Mutating a minibinder against a Rhodobacterales DUF309 protein

The target was a DUF309 domain-containing protein from Rhodobacterales.

Target sequence: MPALIYPDYAYVPGRTPRHPESLFEALRKSVGADGIPERLMETPAWIAGLSYLEEGFFWEAHEVLEPVWVALAPGSDERELVQALIQLANACLKREMGRPQAVLRICEKTRAHLNSIRVARVMGQSLSDLQETVQALENQAHRDMPNWQENAK

Starting binder: NNSDYDGENGVSLETAEEYLEEDIAKAKELYEAREKYKKLLAEDKAKGNKKAAAEDAYMVYQLSFALERQLDTVQDDIEIIKEKKAAQ

Backbone model:
Amino acid sequence: MPALIYPDYAYVPGRTPRHPESLFEALRKSVGADGIPERLMETPAWIAGLSYLEEGFFWEAHEVLEPVWVALAPGSDERELVQALIQLANACLKREMGRPQAVLRICEKTRAHLNSIRVARVMGQSLSDLQETVQALENQAHRDMPNWQENAK
Amino acid sequence: NNSDYDGENGVSLETAEEYLEEDIAKAKELYEAREKYKKLLAEDKAKGNKKAAAEDAYMVYQLSFALERQLDTVQDDIEIIKEKKAAQ
């Protein structure tokens, strides 16, 4: 497996320039047409996507996990899991942008995907750990909500 | 260092406006692609071609997810531009 390649910075809309679209092309193309989860877990896209999510490269995690999501069978637990990881990345990006209302809306969607999964672990990911991560993100977003944004009369 | 990259001030208003234009164009492309597959789905269902219809439905679902994310990106662009104009 090639060494993990990180961009010079994590893209945060409004704060940083965009990455060139071609930057992730090789990673995205590492995902073949076969939707076999064990083989998808060996792809550079999967490995980089998990590492990017862990290291705070949230936009980038979305970009490389998307083809993994596309390859997985509709209706499978694996597809629901990867969709939840992508949504978790997007919620974390909204946190970095200072958008706590968007964080809460995306966490609701993330939880719905995780709740559809009835087993404890999918593609090496613990469902309980992911639910705890989503809960912590929601708790932070509630603390980040400005009081003046309430529509009190 | 690139003038578009400033860790303290973020991207310029001009750059943010360029990103909005690009993101709207991509959202339009995704919308048109999804509408194409919706039409193919209806045609394949009418023909009784179950395999093709399943593939079309899968594309509609994928493009709907991509479009939702792209429209959210457009909304972010709009809010960023408003914030930068308010700071001037």

Every structure and outcome here was computed, and none rests on a binding measurement.

Round 1 made E68D and E83Y in the binder's second helix, where Glu68 and Glu83 formed salt bridges with the target's Lys109 and Arg99, respectively. The modelled interface deteriorated, so the starting design remained the reference, the best design so far. Neither new residue held a steady contact, probably because aspartate was too short and tyrosine lacked the charge.

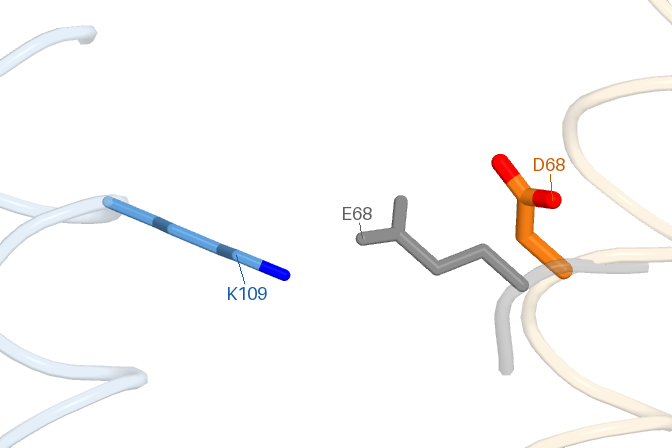
E68D near the target's Lys109, with the old side chain in gray, the new one in orange and target residues in blue. The close-ups each come from a single predicted structure, whose polar contacts are dashed; the text follows the consensus of the predictions, so the two can differ.

Round 2 combined E22R in the first helix with Y58R in the second. Glu22 had paired with the target's Arg18, while Tyr58 lay against Pro74 and Arg79 and hydrogen-bonded to Arg79 and the backbone of Val70 and Leu72. Computed binding went up, and this became the reference. Arg58 still touched Pro74, but Arg22 put a like charge beside Arg18, so the contacts did not explain the gain.

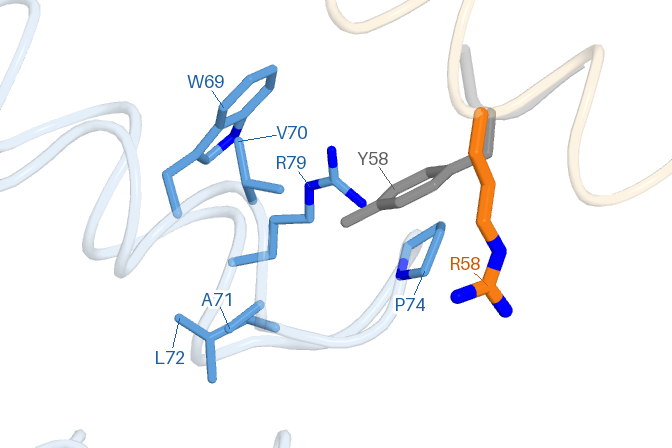
Y58R with target residues including Val70, Leu72, Pro74 and Arg79.

Round 3 tried G10F and E83Q. Gly10, in the binder's N-terminal loop, only grazed the target's Gly14 and Arg15, and Glu83 paired with Arg99. The prediction hardly moved, and the reference stayed. Phe10 merely brushed the target, Gln83 lost the salt bridge, and binder Val11 and Glu79 lost their holds on Gly14 and Arg99. The Glu83 charge thus looked dispensable.

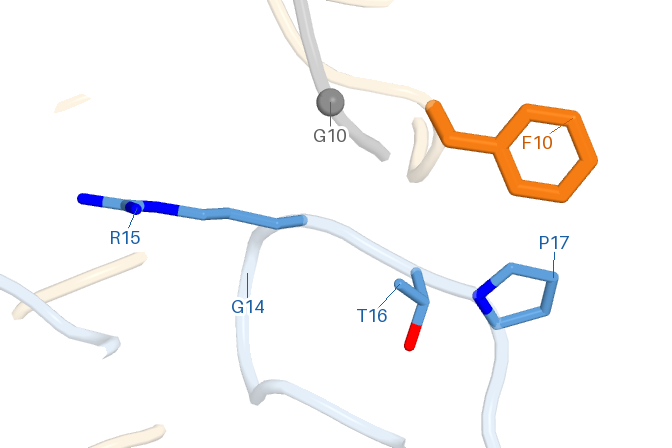
G10F beside the target's Gly14, Arg15, Thr16 and Pro17.

In round 4, R69M and D76F replaced charged residues of the second helix. Arg69 had touched the target's Trp59, hydrogen-bonded to His62 and paired with Glu63, while Asp76 paired with Lys94 and rested on Met97. The predicted effect was strongly negative, and both were discarded. The binder could no longer be placed reliably. Losing the charge pairs may have been responsible, but neither mutation could be singled out.

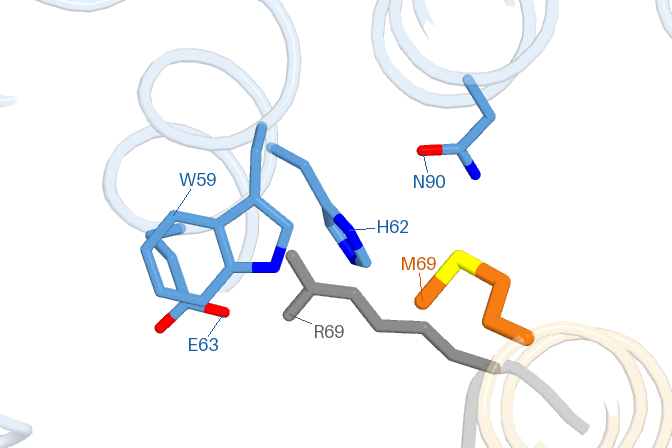
R69M with the target's Trp59, His62, Glu63 and Asn90.

Round 5 brought Q62I and R69Y to the same helix. Gln62 lay against the target's Trp69 and Val70, and Arg69 engaged Trp59, His62 and Glu63. The pair came out ahead in the prediction and became the reference. Ile62 kept the same neighbours, Tyr69 settled against His62, Ile86 and Asn90, and binder Thr73 reached Trp59. Less polar side chains may have suited this partly hydrophobic surface, and the bridge to Glu63 was apparently unnecessary.

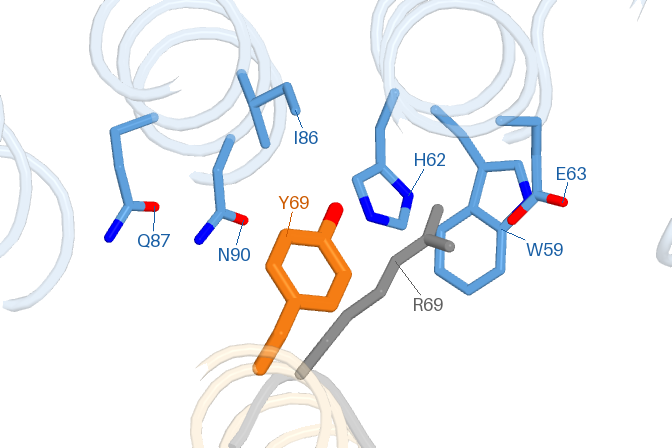
R69Y with target residues including His62, Glu63, Ile86 and Asn90.

Round 6 lengthened two acids with D23E and D76E. Asp23, in the first helix, paired with the target's Arg18, and Asp76 contacted Lys94 and Met97. Computed binding went down, and neither was kept. Both glutamates retained their bridges and Glu76 added one to Arg99, but binder Asp72 lost its bridge to Arg105, and Phe65 and Thr73 lost packing. The extra length may have disturbed the helix's fit.

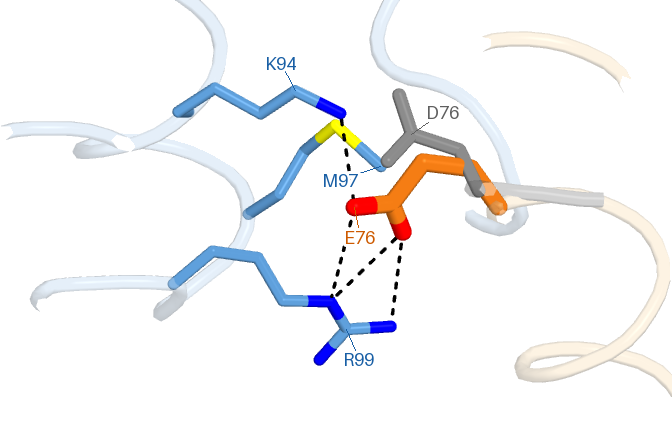
D76E with the target's Lys94, Met97 and Arg99.

Round 7 tested Y5S and Y69S. Tyr5, in the binder's loop, rested on the target's Arg15 and Thr16, and Tyr69 on His62, Ile86 and Asn90. The design came out level in the prediction and was not adopted. Ser5 had no lasting contact, Ser69 only skimmed the surface, and binder Val11 lost Gly14 and Pro17. Neither ring appeared essential.

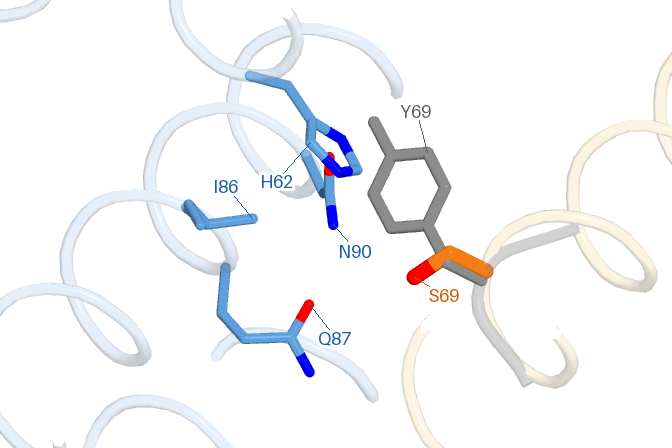
Y69S with the target's His62, Ile86, Gln87 and Asn90.

Round 8 paired the reversion I62Q with T73A, both in the second helix. Ile62 had touched the target's Trp69 and Val70, and Thr73 had touched Trp59. Computed binding held steady, as did the reference. Gln62 kept those neighbours and hydrogen-bonded to Arg79, while Ala73 lost contact. With Ser69 also tolerated, the round 5 gain may have owed something to simply removing the binder's Arg69, though nothing isolated that.

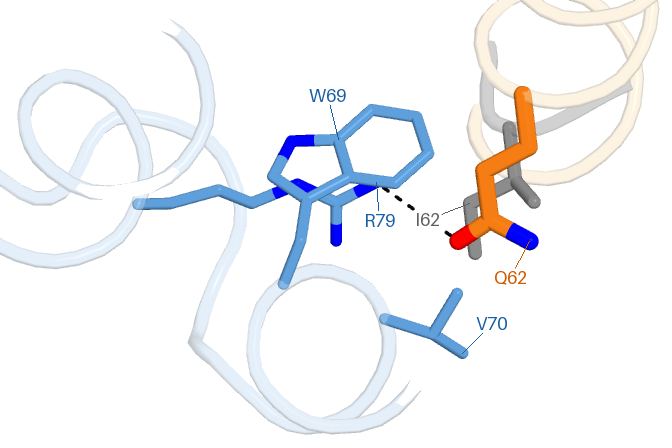
I62Q with the target's Trp69, Val70 and Arg79.

Y5W and R58K made up round 9. Tyr5 lay on the target's Arg15 and Thr16, and Arg58 now touched Pro74 and hydrogen-bonded to the Val70 backbone. The predicted effect was neutral, so neither was carried forward. Trp5 shifted to Thr16 and Pro17, and Lys58 reproduced the arginine's contacts, as might be expected of another long, basic side chain.

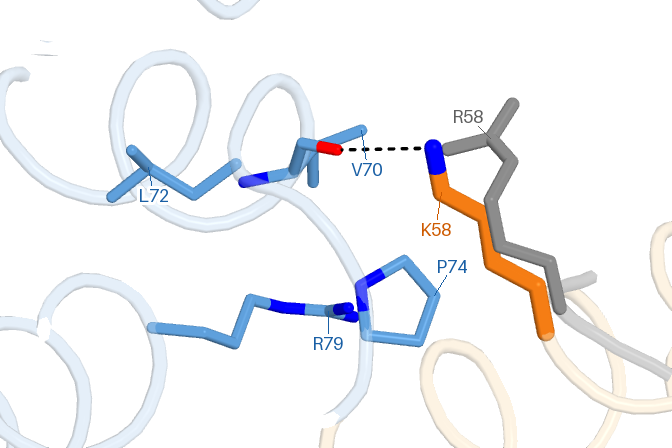
R58K with the target's Val70, Leu72, Pro74 and Arg79.

Round 10 introduced Y5D and F65E. Tyr5 touched the target's Arg15 and Thr16, while Phe65, midway along the second helix, sat among Trp69, Gln83, Ile86 and Gln87. The modelled interface was about as good, and the reference stood. Asp5 found no partner, and binder Val11 and Tyr61 lost contacts. Glu65 still touched Trp69 and hydrogen-bonded to Gln83, which perhaps made up for the missing ring.

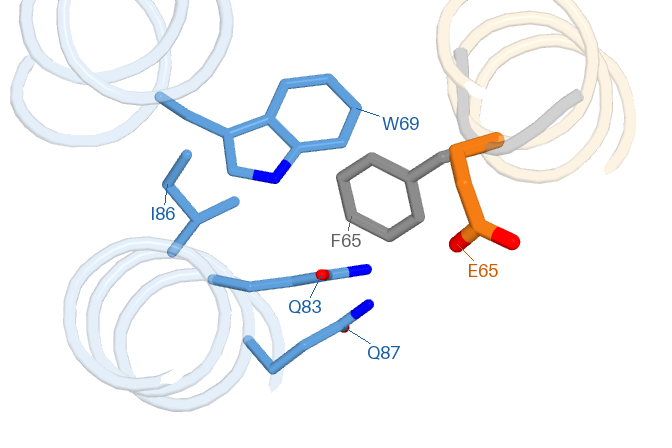
F65E with the target's Trp69, Gln83, Ile86 and Gln87.

For round 11, Y5Q and R58V replaced the tyrosine on the target's Arg15 and Thr16 and the arginine by Val70 and Pro74. Computed binding was essentially unchanged, and both were set aside. Gln5 made no steady contact, and Val58 touched only Pro74. The arginine's charge and backbone hydrogen bond therefore seemed to add little.

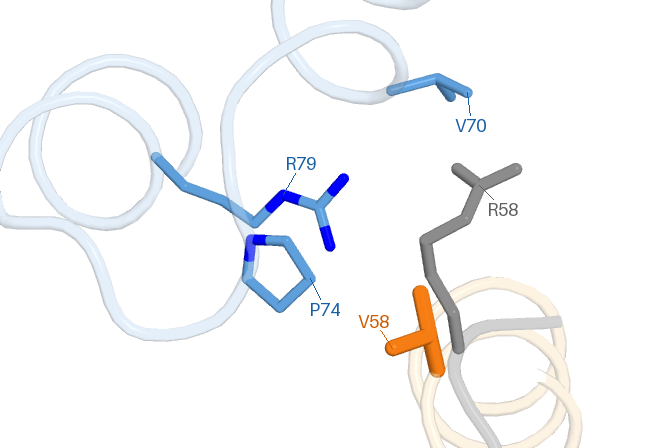
R58V with the target's Val70, Pro74 and Arg79.

Round 12 made Y19H and E68P. Tyr19, in the first helix, lay against the target's Arg18 and hydrogen-bonded to its backbone, and Glu68 paired with Lys109. This design came out behind in the prediction and was dropped. His19 kept the packing without the hydrogen bond, Pro68 lost contact, and binder Val11 and Arg58 lost some packing. Proline may have strained the helix, but the Lys109 bridge had also vanished in round 1, making it a common suspect.

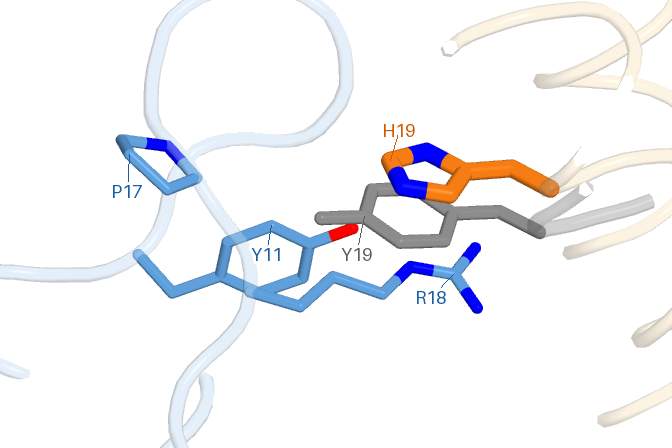
Y19H with the target's Tyr11, Pro17 and Arg18.

Round 13 changed neighbouring rings on the second helix with Y61H and F65Y. Tyr61 touched the target's Trp69 and Arg79 and hydrogen-bonded to Gln83, while Phe65 contacted Trp69, Gln83, Ile86 and Gln87. The prediction showed no real difference, leaving the reference in place. His61 made only glancing contact, and binder Val11 lost Gly14 and Thr16. Tyr65 stayed on Trp69 and hydrogen-bonded to His62 and Asn90, possibly offsetting the losses.

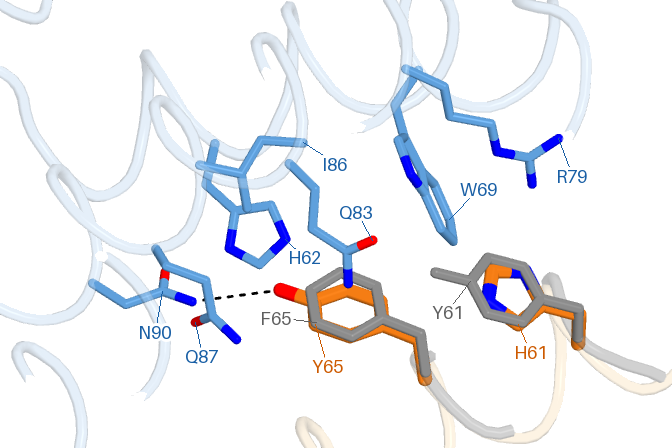
F65Y and Y61H with target residues including His62, Trp69, Gln83 and Asn90.

Round 14 combined Y19Q and D76W, replacing the tyrosine on the target's Arg18 and the aspartate by Lys94 and Met97. The modelled interface deteriorated sharply, and neither was retained. Gln19 scarcely reached Arg18. Trp76 lay on Met97 and Arg99 with no bridge to Lys94, and binder Asp72 lost Arg105. As in round 4, a bulky ring had replaced Asp76, suggesting that this basic patch favored a small acid, although Y19Q may have contributed.

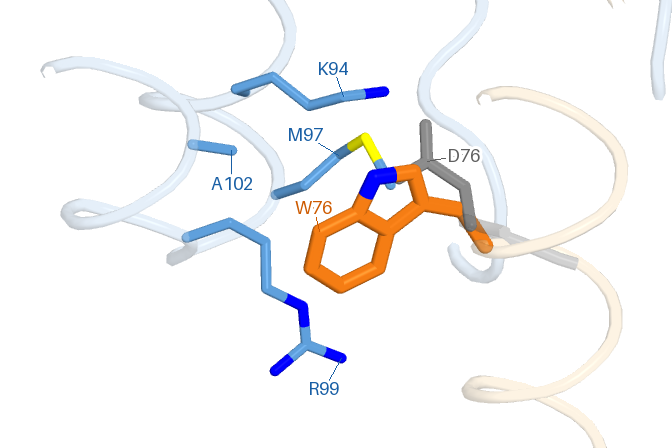
D76W with the target's Lys94, Met97, Arg99 and Ala102.

Round 15 tried the reversion R22E alongside R58D. Arg22 had no steady target contact, and Arg58 touched Pro74 and the Val70 backbone. The predicted effect was positive, making this the new reference. Glu22 regained its bridge to the target's Arg18, and Asp58 paired with Arg79 while still touching Pro74. Binder Tyr61 gained packing on Gln83, and Thr73 left Trp59. Charge complementarity was the likely reason, though the credit could not be divided.

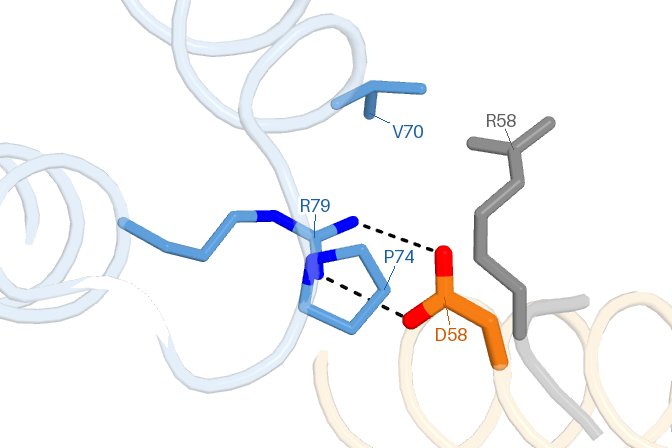
R58D with the target's Val70, Pro74 and Arg79.

Round 16 made D58L and I80M in the second helix. Asp58 contacted the target's Pro74 and Arg79, and Ile80 rested on Pro13 and Gly14. Computed binding went down steeply, and both were rejected. Leu58 kept Pro74 but lost the salt bridge, while Met80 kept its neighbours and added Met97. The lost bridge probably cost something, but Val58 had been tolerated in place of arginine, so the contacts did not fully explain so large a drop.

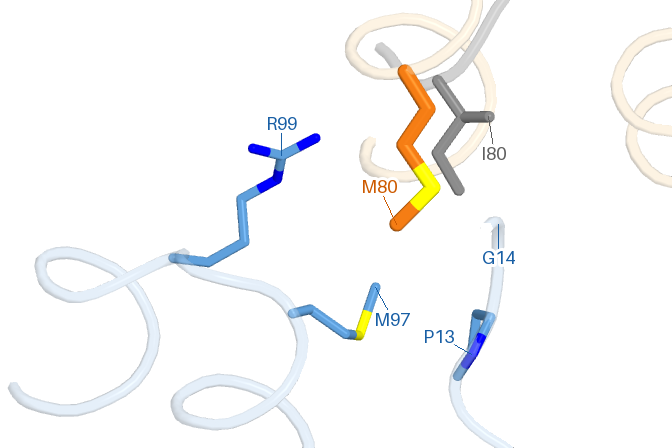
I80M with the target's Pro13, Gly14, Met97 and Arg99.

The best design overall came from round 15. It differed from the start by Y58D, Q62I and R69Y, and came out far ahead in the prediction, with a confidently modelled interface.

Final binder: NNSDYDGENGVSLETAEEYLEEDIAKAKELYEAREKYKKLLAEDKAKGNKKAAAEDADMVYILSFALEYQLDTVQDDIEIIKEKKAAQ

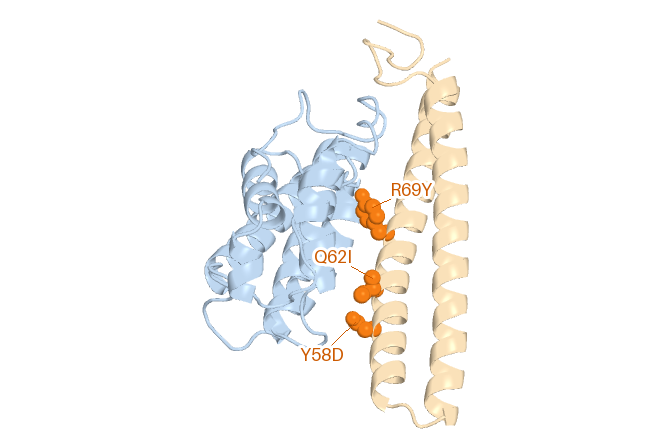
The final complex, with the target in pale blue, the binder in pale orange and side chains differing from the start as orange spheres.

Overall, the predictions favored acidic binder residues facing the target's basic ones: Glu22 and Asp23 at Arg18, Asp58 at Arg79, Glu68 at Lys109, Asp72 at Lys94 and Arg105, and Asp76 at Lys94. Binder Tyr61, Ile62 and Phe65 covered the target's Trp69, with Tyr69 nearby on His62, although these positions accepted polar replacements. Position 5 was permissive, and Glu83 could lose its charge.

Because mutations came in pairs, the cautions are inferences. The predictions favored keeping Tyr19 against the target's Arg18 and Ile80 against Pro13 and Gly14. They argued against bulky rings at binder position 76, lengthening the acids at 23 and 76 together, aspartate or proline at 68, and giving up the acid at 58.